The target was large ribosomal subunit protein eL8: MSLIDFEVPKDVAEQTYNALEAITSAGNVRKGTNEATKAIERGLAKLVVIAEDVSPIEVVMHMPVLCNEKKVPVISVPSRQELGAAVGLEVSTAAIAVVDEGKGKKQIEDIVKKIKELSK

The starting antibody Fv, numbered sequentially along each chain: VH: EVKLEESGGGLVQPGGSMKLSCVASGFTFSKFWMNWVRQSPEKGLDWVAEIYGEELPGVTHYAESVKGRFTISRDDSKNSVYLQMNNLRPEDTGIYYCTPLETSLAYWGQGTLVTVSA VL: DVVMTQTPLSLPVSLGDQASISCRSSQSLLISSGGSLLHWFLQKPGQSPKLLIYKASNRASGVPERFSGSGSGTDFTLKISRVEAEDLGVYFCSQVKHQPPTFGGGTKLEIK

Computed backbone of the complex, before any changes:
């Protein structure tokens, strides 16, 4: 069982971290599995990012399922520590949800486009 | 401002058991993913165990050398992390530190010495 | 596991000299935010490790300017521009990008 239905290229993961940094100061990012889950359920999430280095995978598997149900783009990235840092945290995080792209709208749209291409 | 204080070490014979404690202050402990790291002259610093923060409660991982013998746990109401060590071996000898190692707040306490010797 | 290789193992210096310590990782430690997830620690005799440099180049609070970190990806350097007596001890590098976290073997900075 895999977290995401496709392999995420290294450059796309890097683009994802960069896009998150671009929106942290002016956008709205929900940080952590509970907050991300709530954002998905409420229809607020525009992109969900999940860390691959969290195990067992079952502790986060509900989120891709929910994203598919709610038609929310979902992608994984290699590092929970890098994900936390990208969204301005002092701690690792397993998941985030972008609610408002702020100044990073173009970067987020590019990521969503890549997700669609990779999920064929 | 950040403080970590390890305790519970001492001398123990091979096959014995020991429980280490670490009390933290100066940060929101429940959010931090905590680690035990040990230091010996022969192996230097090596990672022992981790326990995830409140985001993913109850999730733990262990170095292969201690798997099945050591158990990490935490009590967020006491700002504490613990390491239960069973079936101790001489190679477990070292100074044990608790630390939120993966963050820019990579503080270490003074450590607690565990000596496993006949 | 990611192997961290420090050189030299022992670095004898005179006070006032420049010192340079190398750390190499078996895998890239790059992060997208423009740094690398590599930390440097100093352990003085009888003390616990203390953070000197985080994310390859950022000095921790209270660390003198004579300490600088550089490098990216797999190759990293810690420099001390003018060694003082309080700088003596063992220096460790640590990577925290890949599971499990791993450490270099240490470099002992000592007086000639």
């Amino acid at each position: 069982m895999s977290l995401i239905d496709f392999e995420v290229p290294k450059d796309v993961a890097e683009q994802t971290y960069n896009a998150l940094e671009a929106i942290t100061s002016a956008g709205n990012v929900r940080k952590g599995t509970n907050e991300a889950t709530k954002a998905i359920e409420r229809g607020l999430a525009k992109l969900v990012v999940i860390a691959e280095d969290v195990s067992p995978i079952e502790v986060v598997m509900h989120m891709p399922v929910l994203c598919n149900e709610k038609k929310v783009p979902v992608i994984s990235v290699p590092s929970r520590q890098e994900l936390g840092a990208a969204v301005g945290l002092e701690v690792s995080t397993a998941a985030i949800a972008v609610v408002d792209e702020g100044k990073g709208k173009k970067q987020i749209e590019d990521i969503v486009k890549k997700i669609k291409e990779l999920s064929k | 401002e950040v403080k970590l204080e390890e305790s519970g070490g001492g001398l123990v014979q091979p096959g014995g058991s020991m429980k280490l404690s670490c009390v933290a202050s100066g940060f929101t402990f429940s959010k931090f993913w905590m680690n035990w790291v040990r230091q010996s002259p022969e192996k230097g610093l090596d990672w022992v165990a981790e326990i995830y923060g409140e985001e993913l409660p109850g999730v733990t991982h262990y170095a292969e050398s201690v798997k099945g013998r050591f158990t990490i746990s935490r009590d967020d109401s006491k700002n504490s992390v613990y390491l239960q060590m069973n079936n101790l071996r001489p190679e477990d000898t070292g100074i044990y530190y608790c630390t939120p190692l993966e963050t820019s707040l990579a503080y270490w306490g003074q450590g607690t010495l565990v000596t496993v010797s006949a | 596991d990611v192997v961290m290789t420090q050189t030299p193992l022992s670095l004898p210096v005179s006070l006032g000299d420049q010192a340079s310590i190398s750390c190499r990782s078996s895998q890239s430690l790059l992060i997208s935010s423009g740094g690398s997830l590599l930390h440097w620690f100093l352990q003085k005799p009888g003390q616990s490790p203390k953070l000197l440099i985080y994310k390859a180049s950022n000095r921790a609070s209270g660390v003198p300017e004579r300490f600088s970190g550089s490098g990216s990806g797999t190759d990293f350097t810690l420099k001390i521009s003018r060694v003082e007596a309080e700088d003596l001890g063992v220096y460790f590098c640590s990577q925290v990008k890949h599971q499990p976290p791993t450490f270099g073997g240490g470099t002992k900075l000592e007086i000639k």

Every structure and every effect on binding described here was computed, and none was measured.

The first round made the edit H:L105F (H: and L: mark the binder's heavy and light chains; unprefixed residues are the target's). This CDR-H3 leucine only grazed E90. The calculation favored the edit, and it became the parent. The ring also just brushed E90, but H:T103 gained a backbone hydrogen bond to Q81, so the benefit may have been indirect.

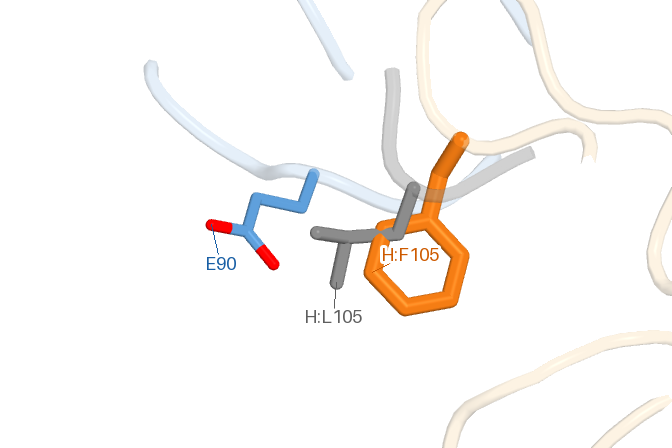
H:L105F beside E90, with the old side chain gray, the new one orange and target residues blue. Here and below, any dashes link polar atoms that lie close in one sampled model; the text follows the consensus of the predictions, so the two can differ.

Round two tried H:L56R/H:F105Q/L:I31T. H:L56, in CDR-H2, had rested against T33 and V59, H:F105 near E90, and L:I31, in CDR-L1, against E82. Predicted affinity fell sharply. No reliable complex emerged, perhaps because all the replaced side chains went from hydrophobic to polar.

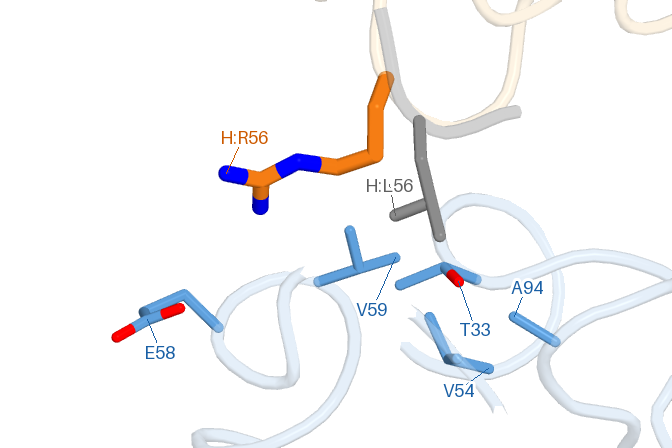
H:L56R with T33, V59 and A94.

Round three tested H:L56F alone, replacing the leucine against T33 and V59. The calculation strongly disfavored it. The model could not place the binder with confidence; possibly this parent could not accommodate the ring.

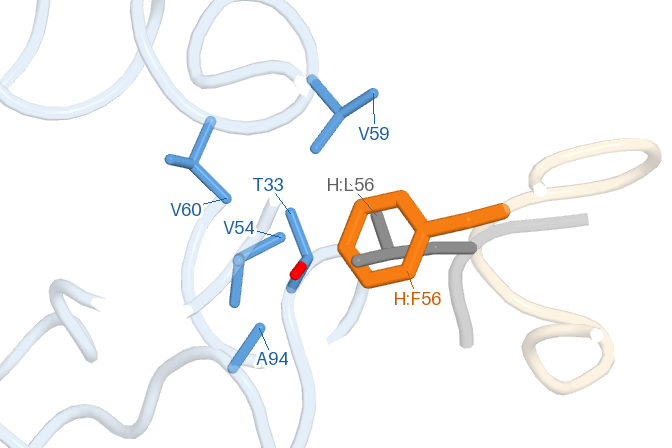
H:L56F with T33, V59, V60 and A94.

Next came H:L101I/L:I31R/L:S32D. The backbone of H:L101 had hydrogen-bonded to Q81, while L:I31 touched E82 and L:S32 touched Y17. The combination was expected to hurt badly. L:R31 formed a salt bridge with E82 and L:D32 met P78, but CDR-H3 lost hydrogen bonds to Q81 and S92. The new charge pair apparently could not compensate.

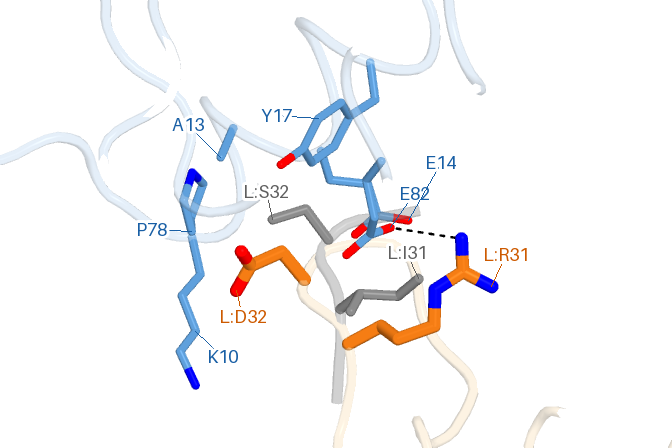
L:S32D and L:I31R with Y17, P78 and E82.

Round five, H:K31M/L:S32K, changed a CDR-H1 lysine at the edge of V91 and the serine against Y17. By the model, this variant was far less likely to bind. Its placement was uncertain, leaving no contacts to explain why.

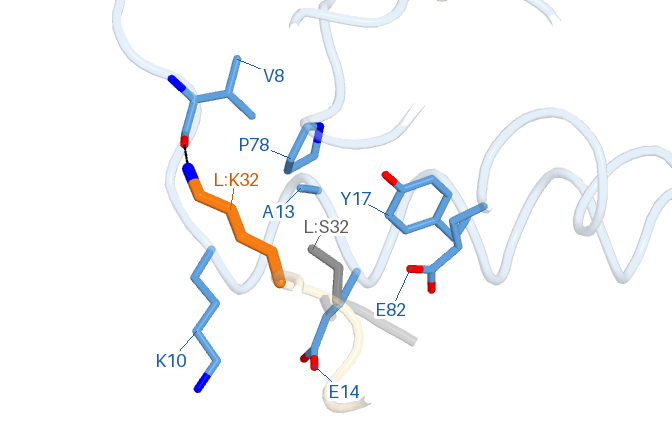
L:S32K with E14, Y17 and E82.

In round six, H:E50S replaced the CDR-H2 glutamate that formed a salt bridge with R80. Predicted affinity dropped steeply, and no dependable binding mode remained. A short, neutral serine presumably could neither reach the arginine nor balance its charge.

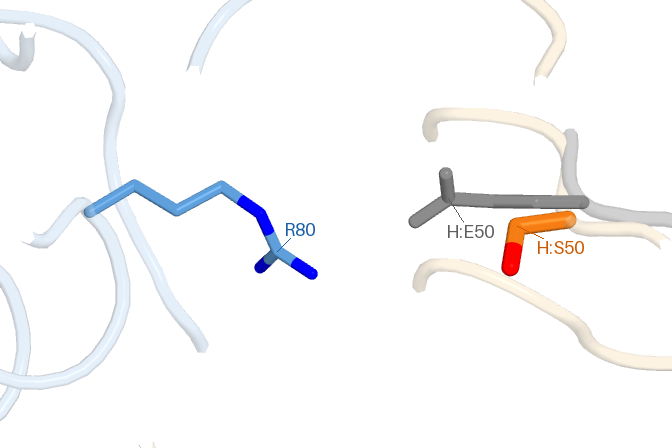
H:E50S with R80.

Round seven combined H:E55T/H:L56Y/L:S33R. H:E55 had hydrogen-bonded to T33, T93 and the backbone of A94 and A95. H:L56 lay against T33 and V59, and L:S33 hydrogen-bonded to E82. The calculation heavily disfavored the set and gave no trustworthy structure. Losing the glutamate's network was one plausible cause, though it was not isolated.

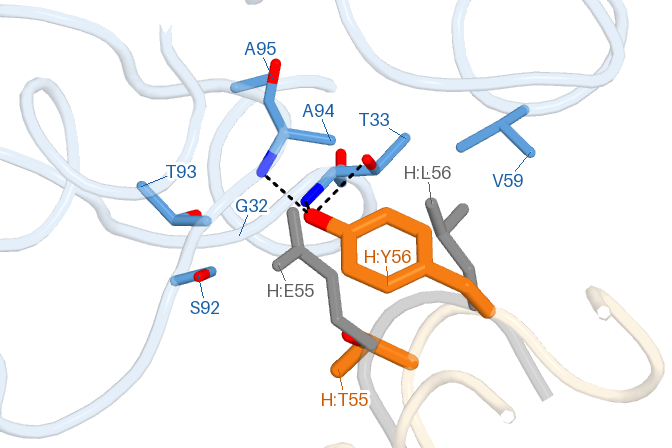
H:E55T and H:L56Y with T33, V59, T93 and A94.

Round eight, H:L56Y/L:S33T, altered the same leucine beside V59 and the serine bonded to E82. It was expected to reduce affinity greatly. The complex was again unresolved, so even with H:E55 intact, one or both edits seemed poorly tolerated.

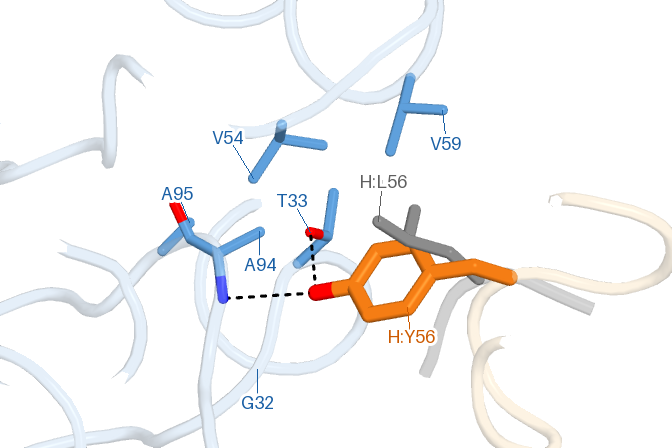
H:L56Y with T33, V59 and A94.

Round nine brought H:F32R/H:E50M/L:S32R, replacing side chains that met V91, R80 and Y17, respectively. The model rated binding much less likely and settled on no clear arrangement. Removing the acid opposite R80, as in round six, could have been enough.

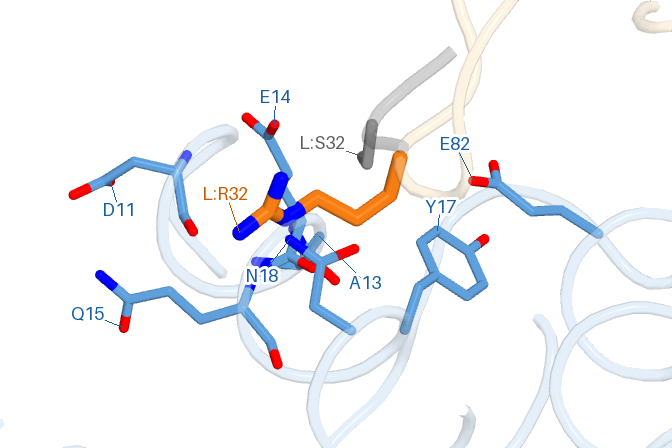
L:S32R with E14, Y17 and E82, the variant laid onto the earlier design's pose.

Round ten paired H:F32V/L:K97L. The CDR-H1 phenylalanine had leaned on V91, and the CDR-L3 lysine had skimmed D53. These edits were expected to help, and both entered the parent. H:V32 touched V91 only lightly, and L:L97 made no lasting contact. However, H:W33 and H:L56 now reached A94, and H:E102 nestled against S92, although H:E55 lost its bond to A95. The pair may have let neighboring residues seat better.

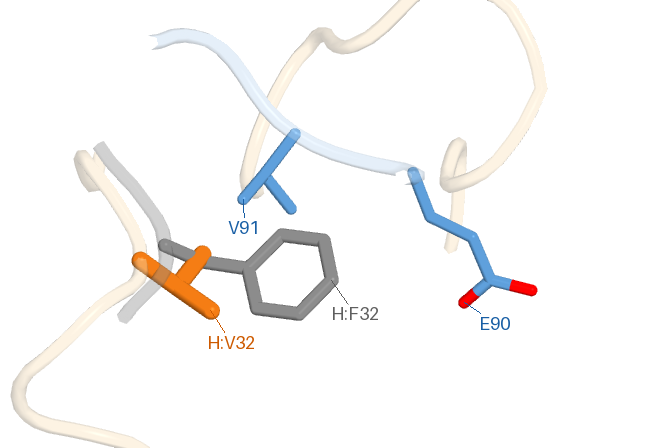
H:F32V with E90 and V91.

Round eleven tried H:V32L/H:E102D/H:F105I. H:V32 had grazed V91, H:E102 had hydrogen-bonded to the side chain and backbone of S92, and H:F105 now lay against E90 and V91. Predicted affinity was essentially unchanged, so the parent stayed. Leucine still grazed V91, aspartate kept the S92 bonds, and isoleucine retained E90 while the contacts around Q81 shifted. These conservative swaps seemed to preserve the chemistry that mattered.

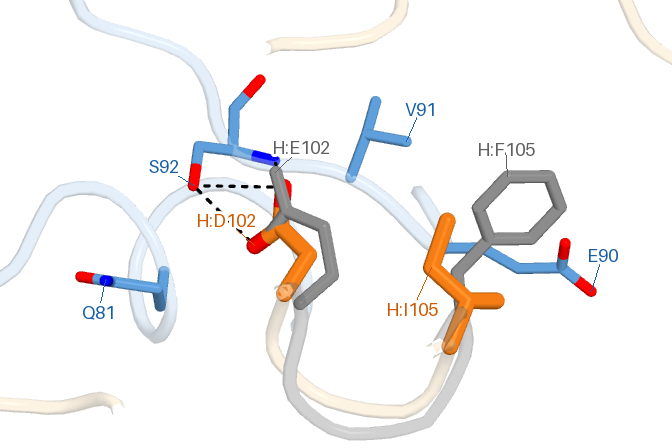
H:E102D and H:F105I with E90, V91 and S92.

In round twelve, H:E50N/L:S32H changed the partner of R80 and a serine then touching A13, E14 and Y17. The calculation strongly disfavored the pair. The histidine kept E14 and Y17 and gained a backbone bond to E82, but the asparagine made no stable contact, and H:W33 and H:H61 lost interactions. Every neutral replacement of H:E50 had fared badly, suggesting that its charge mattered.

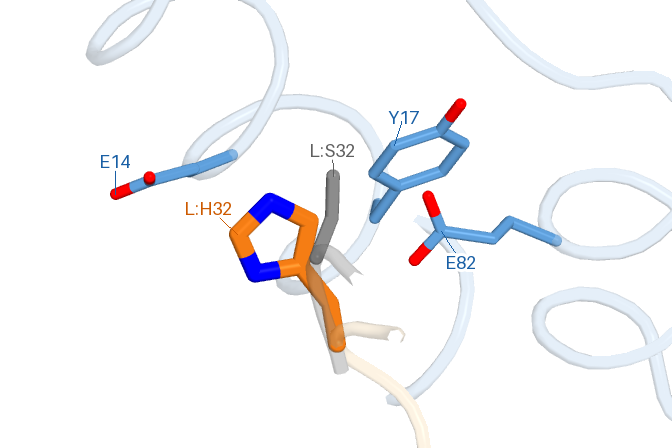
L:S32H with E14, Y17 and E82, the old binder laid onto the new pose.

Round thirteen made H:G53P/H:L56F/L:I31V. The CDR-H2 glycine had no persistent target contact, H:L56 touched T33, V59, V60 and A94, and L:I31 touched E82. Predicted affinity rose markedly, and this became the parent. H:F56 covered the same largely hydrophobic patch, L:V31 stayed on E82, and H:P53 remained out of contact. H:E55 traded its T93 bond for one to the backbone of N34, and H:W33 moved from A94 to T93.

Since H:L56F alone had been disfavored in round three, context evidently mattered. Proline may have shaped the loop to suit the ring, but L:I31V or the round ten edits could also have contributed.

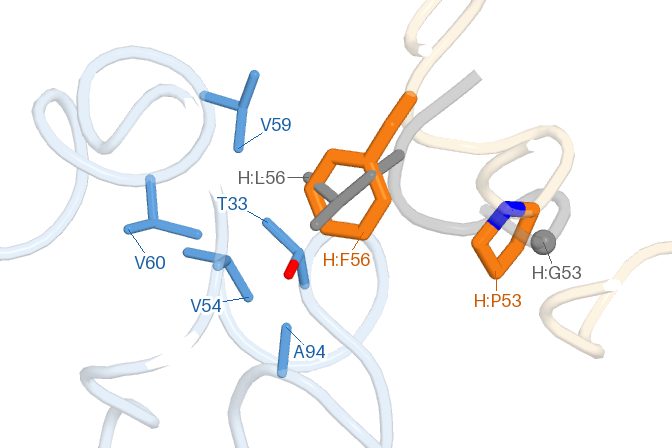
H:L56F and H:G53P with T33, V59, V60 and A94.

Round fourteen, H:F56L/H:F105L, restored leucines where the rings had covered the V59 patch and the E90 and V91 surface. This was expected to hurt substantially. H:L56 no longer reached V60 or A94, H:L105 made only glancing contact, and the salt bridge from L:K55 to E82 disappeared. Reduced packing was a likely cause, though the two edits could not be separated.

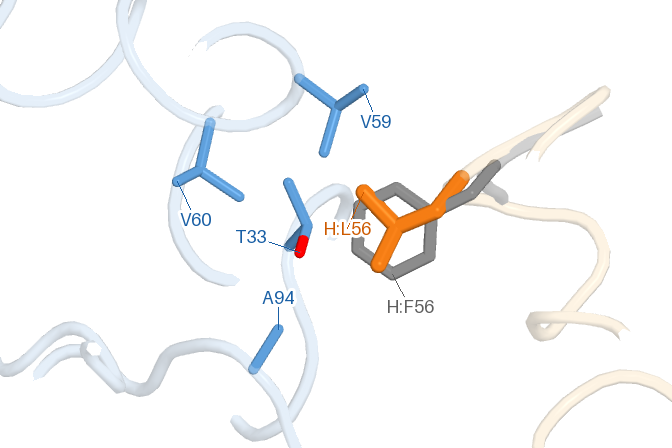
H:F56L with T33, V59, V60 and A94.

Round fifteen tested H:Y52L/H:F56Y. In CDR-H2, H:Y52 had rested on V54 and hydrogen-bonded to R80 and the backbone of S55, while H:F56 covered the V59 patch. Predicted affinity fell a long way. H:L52 merely brushed S55, and H:Y56 hydrogen-bonded to T33 but lost V60 and A94. The hydroxyl had probably been removed where it was useful and added where a nonpolar ring fitted better.

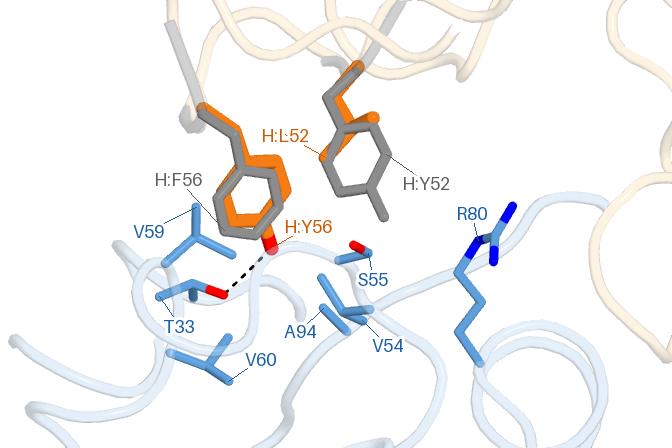
H:F56Y and H:Y52L with T33, S55, V59 and R80.

Round sixteen, H:Y52W/H:L101P/L:V31I, changed that same tyrosine, a leucine fringing Q81 and the valine against E82. The variant was far less likely to bind, by the model, and had no credible docked structure. Tryptophan lacks the tyrosine's hydroxyl, but proline could equally have distorted CDR-H3.

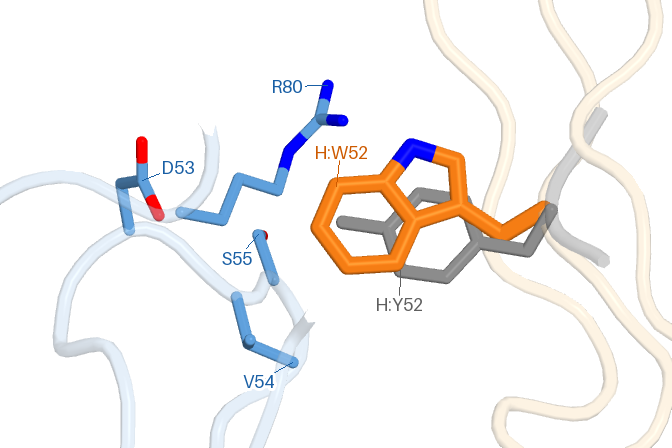
H:Y52W with V54, S55 and R80.

In round seventeen, H:Y52G alone removed the side chain that linked V54, S55 and R80. It was expected to reduce affinity severely, and the model found no convincing complex. Together with the leucine and tryptophan variants, this suggested that the site needed tyrosine's combination of ring and hydroxyl.

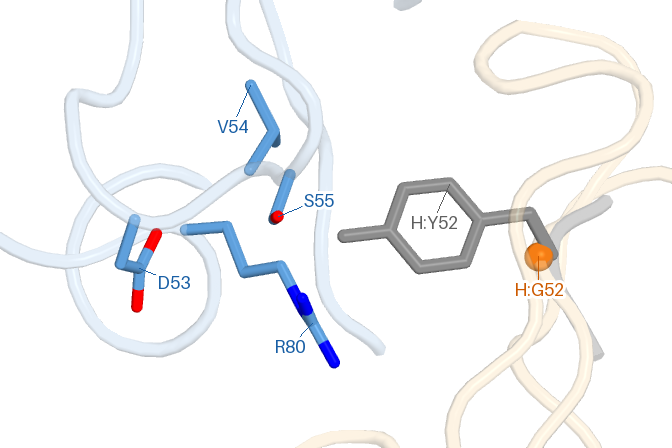
H:Y52G with V54, S55 and R80, the variant laid onto the earlier design's pose.

The best design was therefore the parent from round thirteen, carrying H:F32V/H:G53P/H:L56F/H:L105F/L:I31V/L:K97L. The calculation favored it far above the start and modelled its interface confidently.

Its sequence was: VH: EVKLEESGGGLVQPGGSMKLSCVASGFTFSKVWMNWVRQSPEKGLDWVAEIYPEEFPGVTHYAESVKGRFTISRDDSKNSVYLQMNNLRPEDTGIYYCTPLETSFAYWGQGTLVTVSA VL: DVVMTQTPLSLPVSLGDQASISCRSSQSLLVSSGGSLLHWFLQKPGQSPKLLIYKASNRASGVPERFSGSGSGTDFTLKISRVEAEDLGVYFCSQVLHQPPTFGGGTKLEIK

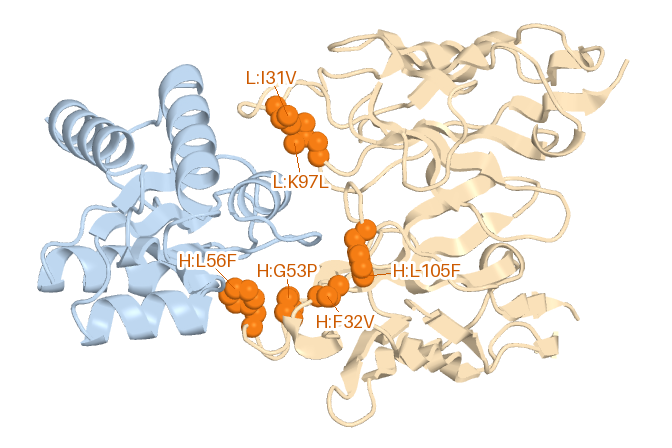
The whole final complex, with the target pale blue, the binder pale orange and side chains that differ from the start as orange spheres.

Overall, the predictions favored a binder that met R80 with an acid at H:50 and a tyrosine at H:52, with H:W33 alongside. They favored phenylalanine at H:56 over T33, V59, V60 and A94, but only in the later background that included H:P53. The best design also kept H:E55 bonded to T33 and N34, H:H61 to S55, and H:T103 to Q81. S92 accepted either acid at H:102, while E90 and V91 suited a hydrophobic side chain at H:105, with phenylalanine favored over leucine. Near Y17 and E82, small residues at L:31 to L:33 fared best, with L:K55 supplying a salt bridge.

The clearest things to avoid, by the model, were neutralizing H:E50 and replacing H:Y52. Arginine or tyrosine at H:56, and bulky or charged residues at L:32, were also disfavored, though only ever tested alongside other edits.